Target, lipid-A-disaccharide synthase from Gammaproteobacteria (possibly a single domain): MTEQRPLTIALVAGETSGDILGAGLIRALKERVPNARFVGVAGPRMQAEGCEAWYEMEETGSDGHC

Starting antibody Fv: VH: QVQLRESGPGLVKPSQTLSLTCTVSGDSVNNGLTIWNWIRQRPGRGLEWIGYIASEGITSYNPSLRSRIAISLETAKNQLSLRLSSVSAADTAIYYCAREGAMIERGSISGAMDFWGQGTLVTVSS VL: DIQMTQSPSSLSASVGDRVTITCRASHNIGSALNWYQQKPGKAPKLLIYAASYLQSGVPSRFSGSGSRTDFTLTISSLQPEDFAAYYCQQDFSSSYTFGQGTRLEIK

The two are predicted to dock like this:
């Protein structure tokens, strides 16, 4: 693997505590992998850390997650 | 090894403020990766969640107690605290602090209280 | 405010029995459901998180299932040390709630 690409990390938080804990995880991972992209199902706290939401957590509630 | 220990007065008079401290070892209360909970158990009753504080300072309180609760972190002492104002006999209980860690399965993030203190009895009596 | 209702409130069973305890949420909580064991005079201990995942160090006779509103804790072959109270707890909302508890007695 000689090609350099940003690591893309997919995360899912289906509820408020997962969003709080997920935001913390993103902050810690950014210190180790500064160019990582974060995508997935994320609430406002994970989005504030740069997670690109596929859709808003409050609209999906718990029904759209596993 | 993560350990939690509750401490505070065992006896509090009605109408006063109950103040408890949870001392944490083996982890930092401000590590940015945990939620710290207070739970109580009244005599002969089940578990009742009081509230939490996240490592970054976000709080949430049980709605039935919210006007009387204050939860805070004291990072210099690696502690969290609970203040419950205007107590009555109904507040007599064993009080627990608990660490809520991140649980990650197949990219899904959730929480669970994976470490608990041993609990401390608080009696509200004149 | 999400109510968690456990059933039964108490039961007695023999060593080796299969025991089932249920927890019903008043709202759809997805899989945001944890199970705790509390032995007399002790702090609660985490058994199951996210409805179905076994916590490290918990015997494999314990299992959890369910989603949305209906959840089950199963002990496949009851042991004498399983005498305890069992609590479900939702963390779907920012306002956590516990079920009222199920007291399991060994005959």
């Amino acid at each position: 693997m000689t090609e350099q690409r940003p690591l893309t990390i997919a995360l899912v938080a289906g509820e408020t505590s997962g969003d709080i804990l997920g935001a913390g995880l993103i902050r810690a991972l950014k210190e180790r992998v500064p160019n990582a992209r974060f995508v997935g199902v994320a609430g406002p706290r994970m989005q504030a850390e740069g997670c690109e939401a596929w859709y808003e957590m409050e609209e999906t509630g718990s029904d759209g997650h596993c | 090894q993560v350990q939690l220990r509750e401490s505070g007065p065992g006896l509090v008079k009605p109408s006063q403020t109950l103040s408890l401290t949870c001392t944490v070892s083996g982890d930092s209360v401000n590590n940015g990766l945990t939620i710290w909970n207070w739970i109580r158990q009244r005599p002969g009753r089940g578990l009742e969640w009081i509230g939490y504080i996240a490592s970054e300072g976000i709080t949430s309180y049980n709605p039935s107690l919210r006007s009387r609760i204050a939860i805070s972190l004291e990072t210099a002492k690696n502690q969290l605290s609970l203040r419950l104002s205007s107590v009555s006999a109904a507040d007599t209980a064993i009080y627990y602090c608990a660490r809520e860690g991140a649980m990650i399965e197949r990219g899904s993030i959730s929480g669970a209280m994976d470490f608990w203190g041993q609990g401390t009895l608080v009696t509200v009596s004149s | 405010d999400i109510q968690m209702t456990q059933s039964p409130s108490s039961l007695s069973a023999s060593v080796g029995d299969r025991v089932t305890i249920t927890c019903r949420a008043s709202h759809n909580i997805g899989s945001a459901l944890n199970w705790y064991q509390q032995k007399p005079g002790k702090a609660p201990k985490l058994l199951i998180y996210a409805a179905s995942y076994l916590q490290s160090g918990v015997p494999s006779r314990f299992s959890g299932s369910g989603s949305r509103t209906d959840f089950t804790l199963t002990i496949s072959s009851l042991q004498p040390e399983d005498f305890a109270a069992y609590y479900c707890q939702q963390d779907f909302s920012s306002s956590y709630t516990f079920g009222q508890g199920t007291r399991l007695e060994i005959k």

The site centres on a helical stretch of the target from T16 to R27, flanked by the A10–A13 strand, loop residue E15 and helical R45. Antibody residues are marked HC (heavy chain) or LC (light chain), and unmarked residues belong to the target. Numbering runs sequentially along each chain. Nothing here has been made or assayed; all structures and outcomes are computed. Each mutant is built from, and compared with, the best design so far, called the working design.

## LC D91H

LC D91, in CDR-L3, sits close to the similarly charged E15. With histidine there, predicted affinity rises. LC H91 hydrogen-bonds to S17, and HC I58 gains contact with I20. Relief of charge repulsion and the new bond probably both contribute. The swap enters the working design.

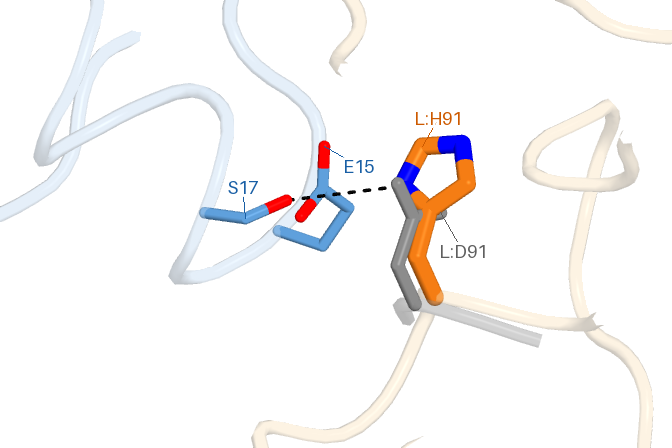
LC D91H beside E15 and S17, with the old side chain gray, the new one orange and target residues blue. Throughout, dashed lines are the polar contacts of just the one model drawn; the description keeps to bonds found in a majority of the models.

## HC I58F and LC Y96I

HC I58, in CDR-H2, rests against I20 and R45, while LC Y96, in CDR-L3, lies on S17. The mutant scores far below the working design and is discarded. HC F58 retains only R45, and LC I96 has no steady contact, perhaps lacking the reach of tyrosine. Either loss could be responsible.

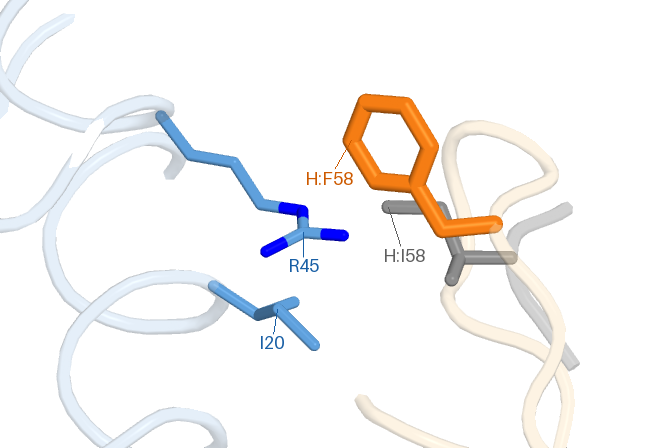
HC I58F with I20 and R45.

## HC I35S

HC I35, in CDR-H1, covers S17, I20 and L21. Serine is predicted to be harmful, so isoleucine stays. HC S35 only grazes I20 and L21, suggesting that this greasy helix face needs a larger nonpolar partner.

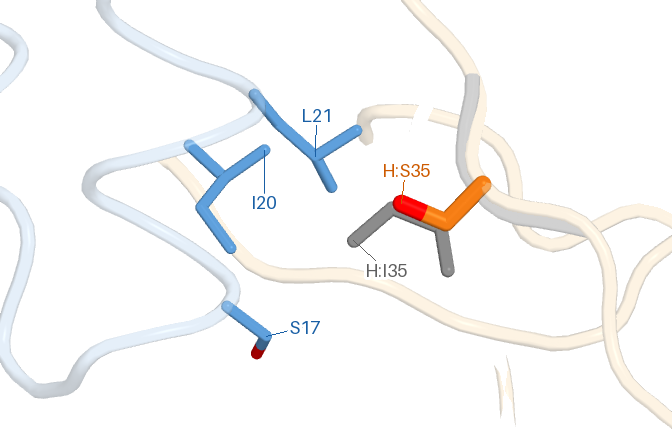
HC I35S with S17, I20 and L21.

## HC T34A/M103K and LC H91T/F92E

HC T34 brushes L21, HC M103 has no steady partner, LC H91 bonds to S17, and LC F92 leans on E15. Predicted affinity is essentially unchanged, and the swaps are not kept. LC T91 loses the bond and LC E92 leaves the target, while the HC swaps change little locally. New contacts may compensate: HC A54 meets I20, and LC Y96 hydrogen-bonds to S17.

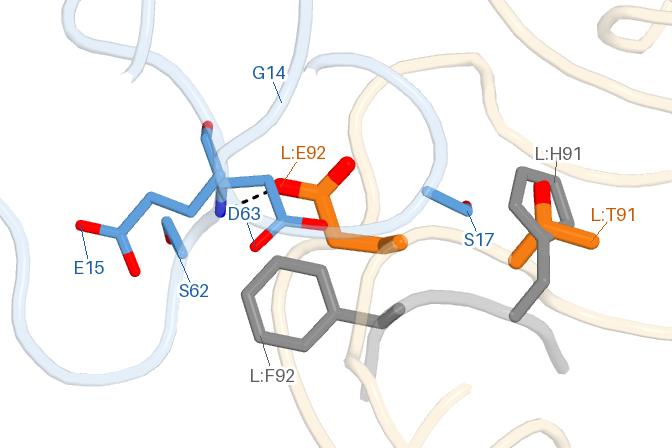
LC H91T/F92E near E15, S17 and D63.

## HC G32V/I109V

HC G32, in CDR-H1, skims G24 and R27. HC I109, in CDR-H3, touches L11 and forms a backbone hydrogen bond with V12. This mutant is expected to be a stronger binder and becomes the working design. HC V32 settles on G24, which HC L33 no longer covers. HC V109 keeps the backbone bond and trades L11 for L21 and G22. Glycines leave a helix surface open to close approach, which may suit both valines, though their contributions cannot be separated.

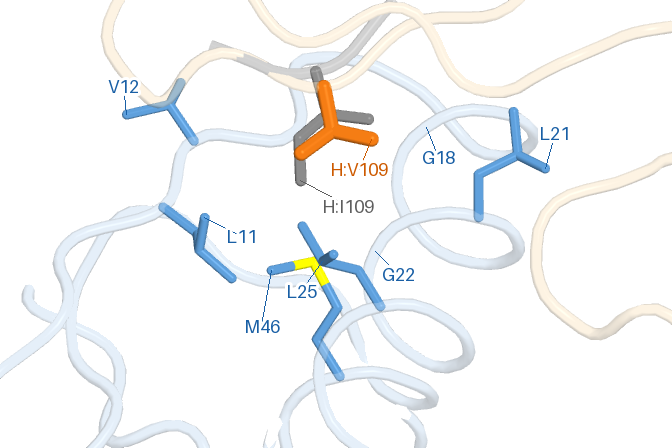
HC I109V among L11, V12, L21 and G22.

## HC T34V and LC F92S

HC T34 lightly touches L21, and LC F92 lies against E15 and H65. Together the swaps are predicted to be harmless but bring no gain, so the working design stands. HC V34 remains peripheral, and LC S92 just brushes E15 and T16. The aromatic ring appears dispensable.

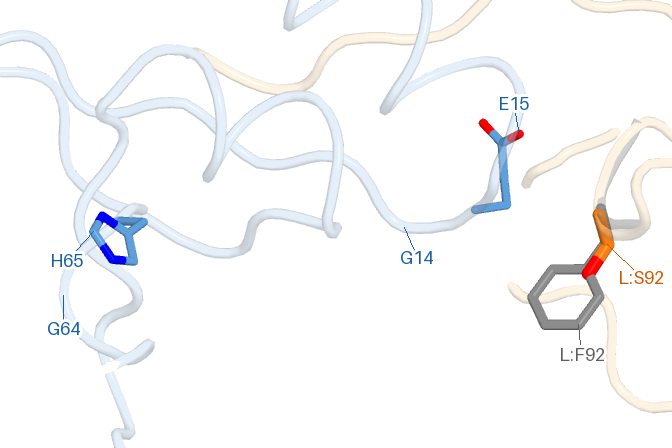
LC F92S near E15 and H65.

## HC L33I/I58Y/V109L and LC F92H

HC L33 contacts L25, HC I58 spans I20 and R45, HC V109 meets V12, L21 and G22, and LC F92 touches E15 and H65. Predicted affinity falls steeply, and the mutant is dropped. HC I33 adds A28, HC Y58 keeps its partners, and LC H92 moves to D63. HC L109 holds V12 but exchanges the helix for L11. The HC E56 salt bridge to R27 and the HC I104 contact with L25 disappear. The reshaped side chains may disturb the fit, but no one swap can be blamed.

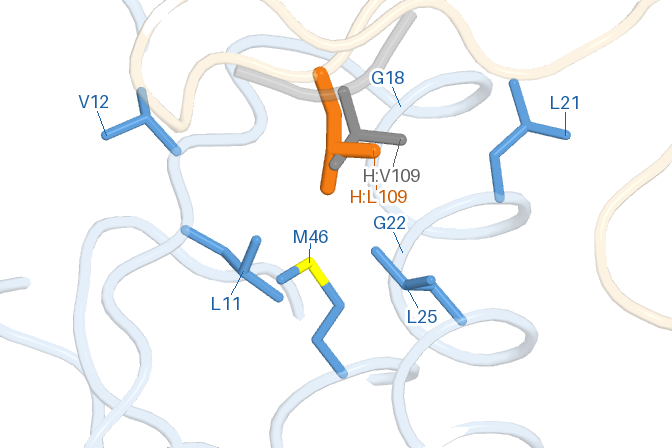
HC V109L among L11, V12, L21 and G22.

## HC A102T/G107R

In CDR-H3, HC A102 sits on L21 and HC G107 pairs its backbone with that of V12. The mutant is far less likely to bind, by the model, and is set aside. It has no reliable placement on the target, so new contacts cannot be read. Larger side chains might crowd the loop or cost it a conformation that glycine allows.

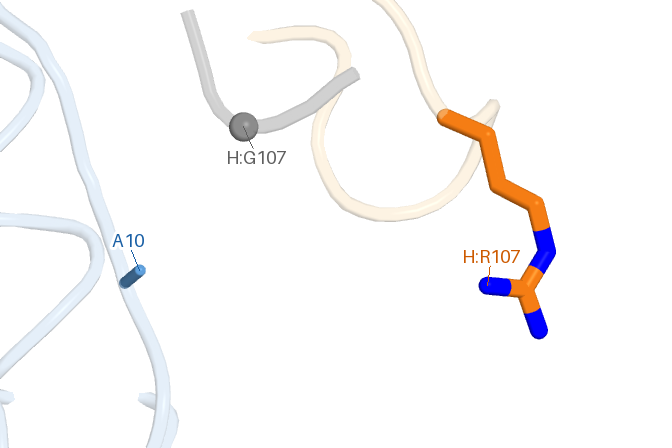
HC G107R near A10, with the mutant overlaid on the earlier design's pose.

## HC L33S/I58Y

HC L33 rests on L25, and HC I58 on I20 and R45. The pair is predicted to be very harmful and is not adopted. The antibody shifts on the target, leaving HC S33 barely in reach of L21, G24 and L25, and HC Y58 without a steady partner. Losing nonpolar contact at both ends of the helix face is a plausible cause.

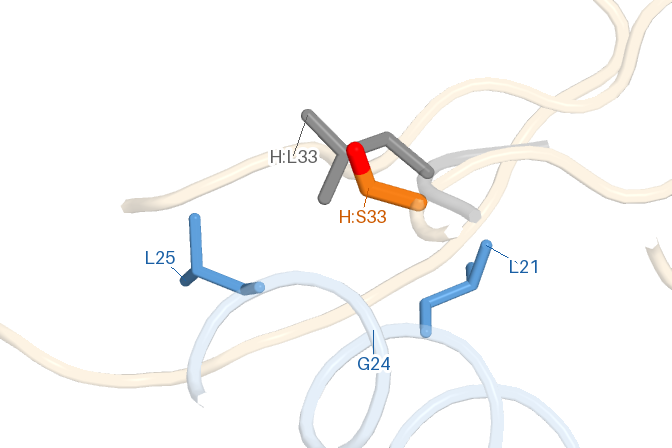
HC L33S with L21, G24 and L25.

## HC A102V/I104V/G111A and LC Y96E

HC A102 contacts L21, HC I104 contacts L25, HC G111 skims L21, and LC Y96 lies on S17. The mutant scores well below the working design, which is retained. HC V102 stays on L21 and HC A111 grazes the helix, but HC V104 nearly loses L25. HC V109 moves from L21 and G22 to L11 and G18, and HC I58 releases I20. Both LC E96 and HC E100 hydrogen-bond to S17, apparently too little to offset the lost packing.

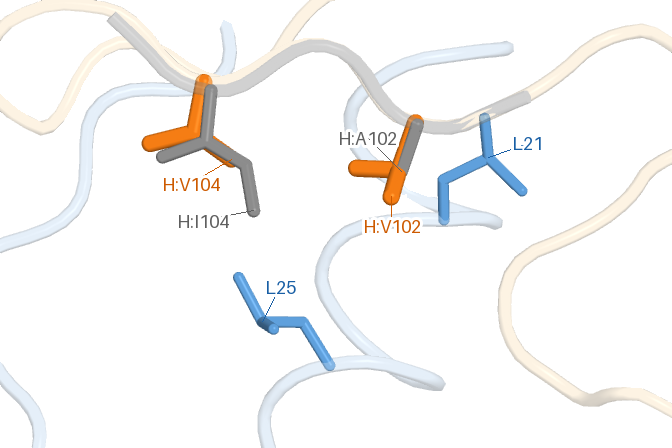
HC A102V/I104V with L21 and L25.

## LC S94G/Y96D

LC S94 touches T16 and hydrogen-bonds to D63, while LC Y96 covers S17. This mutant is expected to be a much weaker binder, and neither swap is kept. LC G94 scarcely reaches T16, and LC D96 makes no lasting contact. Shortening both residues probably loosens the hold of CDR-L3, and the added acid may be unwelcome so near E15.

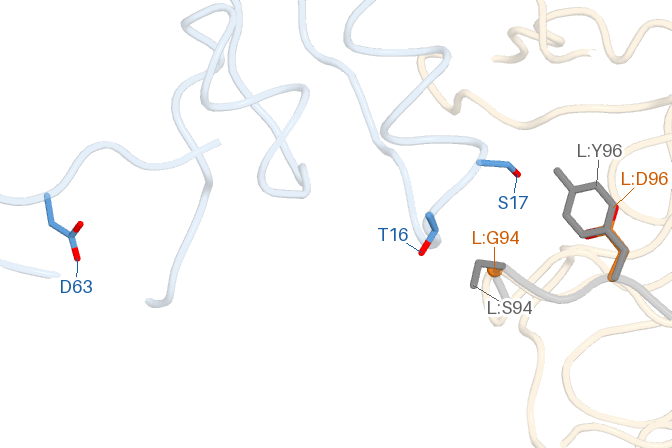
LC S94G/Y96D with T16, S17 and D63.

## HC E56G/G57D/E100F and LC F92S

HC E56 forms a salt bridge with R27, HC G57 has no steady contact, HC E100 grazes S17 and L21, and LC F92 touches E15 and H65. Predicted affinity rises, and all the swaps join the working design. HC F100 now presses on S17 and L21, HC G56 and HC D57 stay off the target, and LC S92 brushes E15. HC V109 gains G18 and HC I58 loses I20, while the hydrogen bond to S17 passes from LC H91 to LC Y96. A ring replacing an acid beside L21 is the likeliest benefit, although that swap is not tested alone.

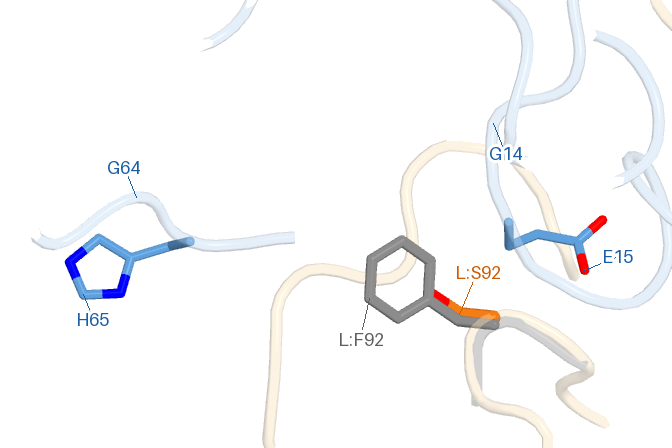
LC F92S near E15 and H65.

## HC I58Y/G101M

HC I58 now touches only R45, and HC G101 skims L21. The mutant scores below the working design and is rejected. HC Y58 reaches both I20 and R45, while HC M101 still only skims L21. These contacts do not explain the decline.

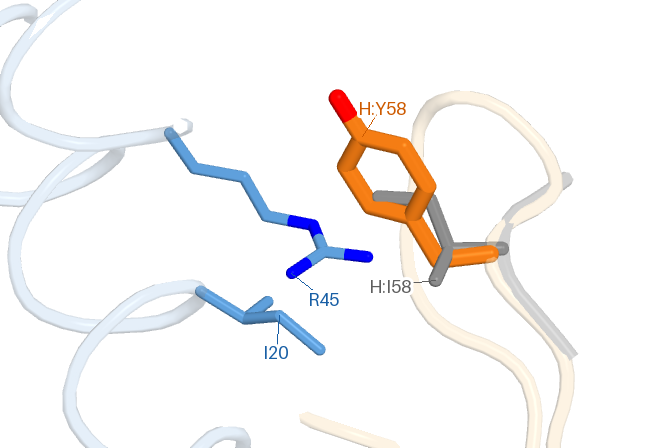
HC I58Y with I20 and R45.

## HC L33Y/G107E

HC L33 lies on L25, and HC G107 is backbone-bonded to V12. Predicted affinity drops sharply, so both residues stay as they are. Yet HC Y33 spreads over G24, L25 and A28, and HC E107 keeps the bond while adding A10. The cost may lie in something contacts do not show, such as loop strain or a poorly solvated charge.

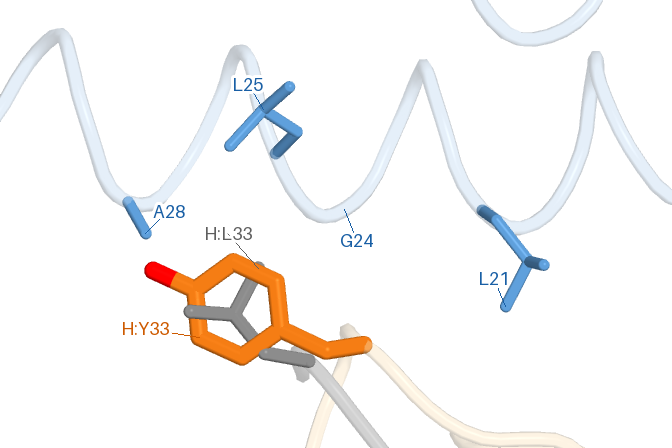
HC L33Y with L21, G24, L25 and A28.

## HC Y52H/I58Q/G111Y and LC Y96Q

HC Y52 contacts I20, HC I58 contacts R45, HC G111 skims L21, and LC Y96 both covers and hydrogen-bonds to S17. The mutant is much less likely to bind, by the model, and is abandoned. No trustworthy pose emerges. Several packing residues become more polar, and a bulky HC Y111 could collide with the helix, but the cause is unresolved.

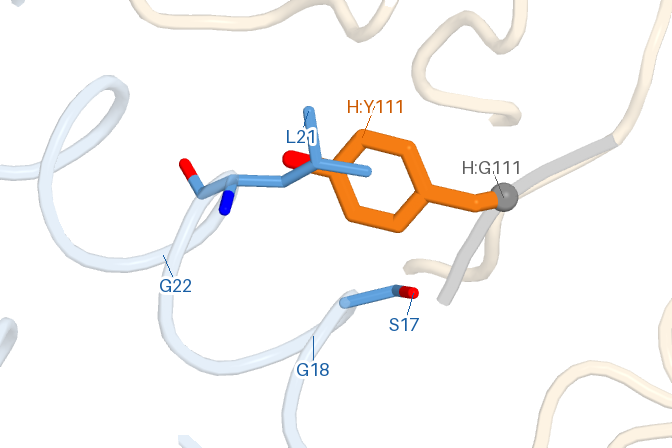
HC G111Y near S17, G18, L21 and G22, with the mutant overlaid on the earlier design's pose.

## What the target wants

The best design carries HC G32V/E56G/G57D/E100F/I109V and LC D91H/F92S. It scores far above the starting antibody, and its interface is modelled with confidence.

Final sequence: VH: QVQLRESGPGLVKPSQTLSLTCTVSGDSVNNVLTIWNWIRQRPGRGLEWIGYIASGDITSYNPSLRSRIAISLETAKNQLSLRLSSVSAADTAIYYCARFGAMIERGSVSGAMDFWGQGTLVTVSS VL: DIQMTQSPSSLSASVGDRVTITCRASHNIGSALNWYQQKPGKAPKLLIYAASYLQSGVPSRFSGSGSRTDFTLTISSLQPEDFAAYYCQQHSSSSYTFGQGTRLEIK

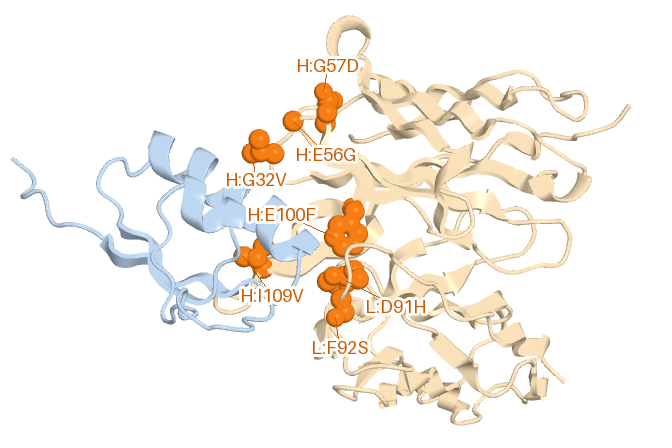
The final complex, with the target pale blue, the binder pale orange and side chains that differ from the start as orange spheres.

The predictions favor nonpolar cover along the helix: HC I35 and HC F100 over S17 and L21, HC Y52 on I20, HC L33 and HC I104 on L25, and HC I58 against R45. Compact residues suit the closest approaches, with HC V32 on G24, HC A102 on L21 and HC V109 over G18 and G22. The backbones of HC G107 and HC V109 pair with V12. At the polar end, the model prefers LC H91, which now hydrogen-bonds to E15, with LC S94 on T16 and LC Y96 on S17.

The predictions argue against an acid at LC 91 and a small polar residue at HC 35. Every mutant that replaces HC L33, HC I58, HC G107 or LC Y96 also scores lower, though always alongside other swaps. HC 34 and LC 92 appear more tolerant, and the salt bridge to R27 seems expendable. Extra contacts alone do not reliably raise predicted affinity; side chains that fit the helix face while preserving the backbone pairing are the better guide.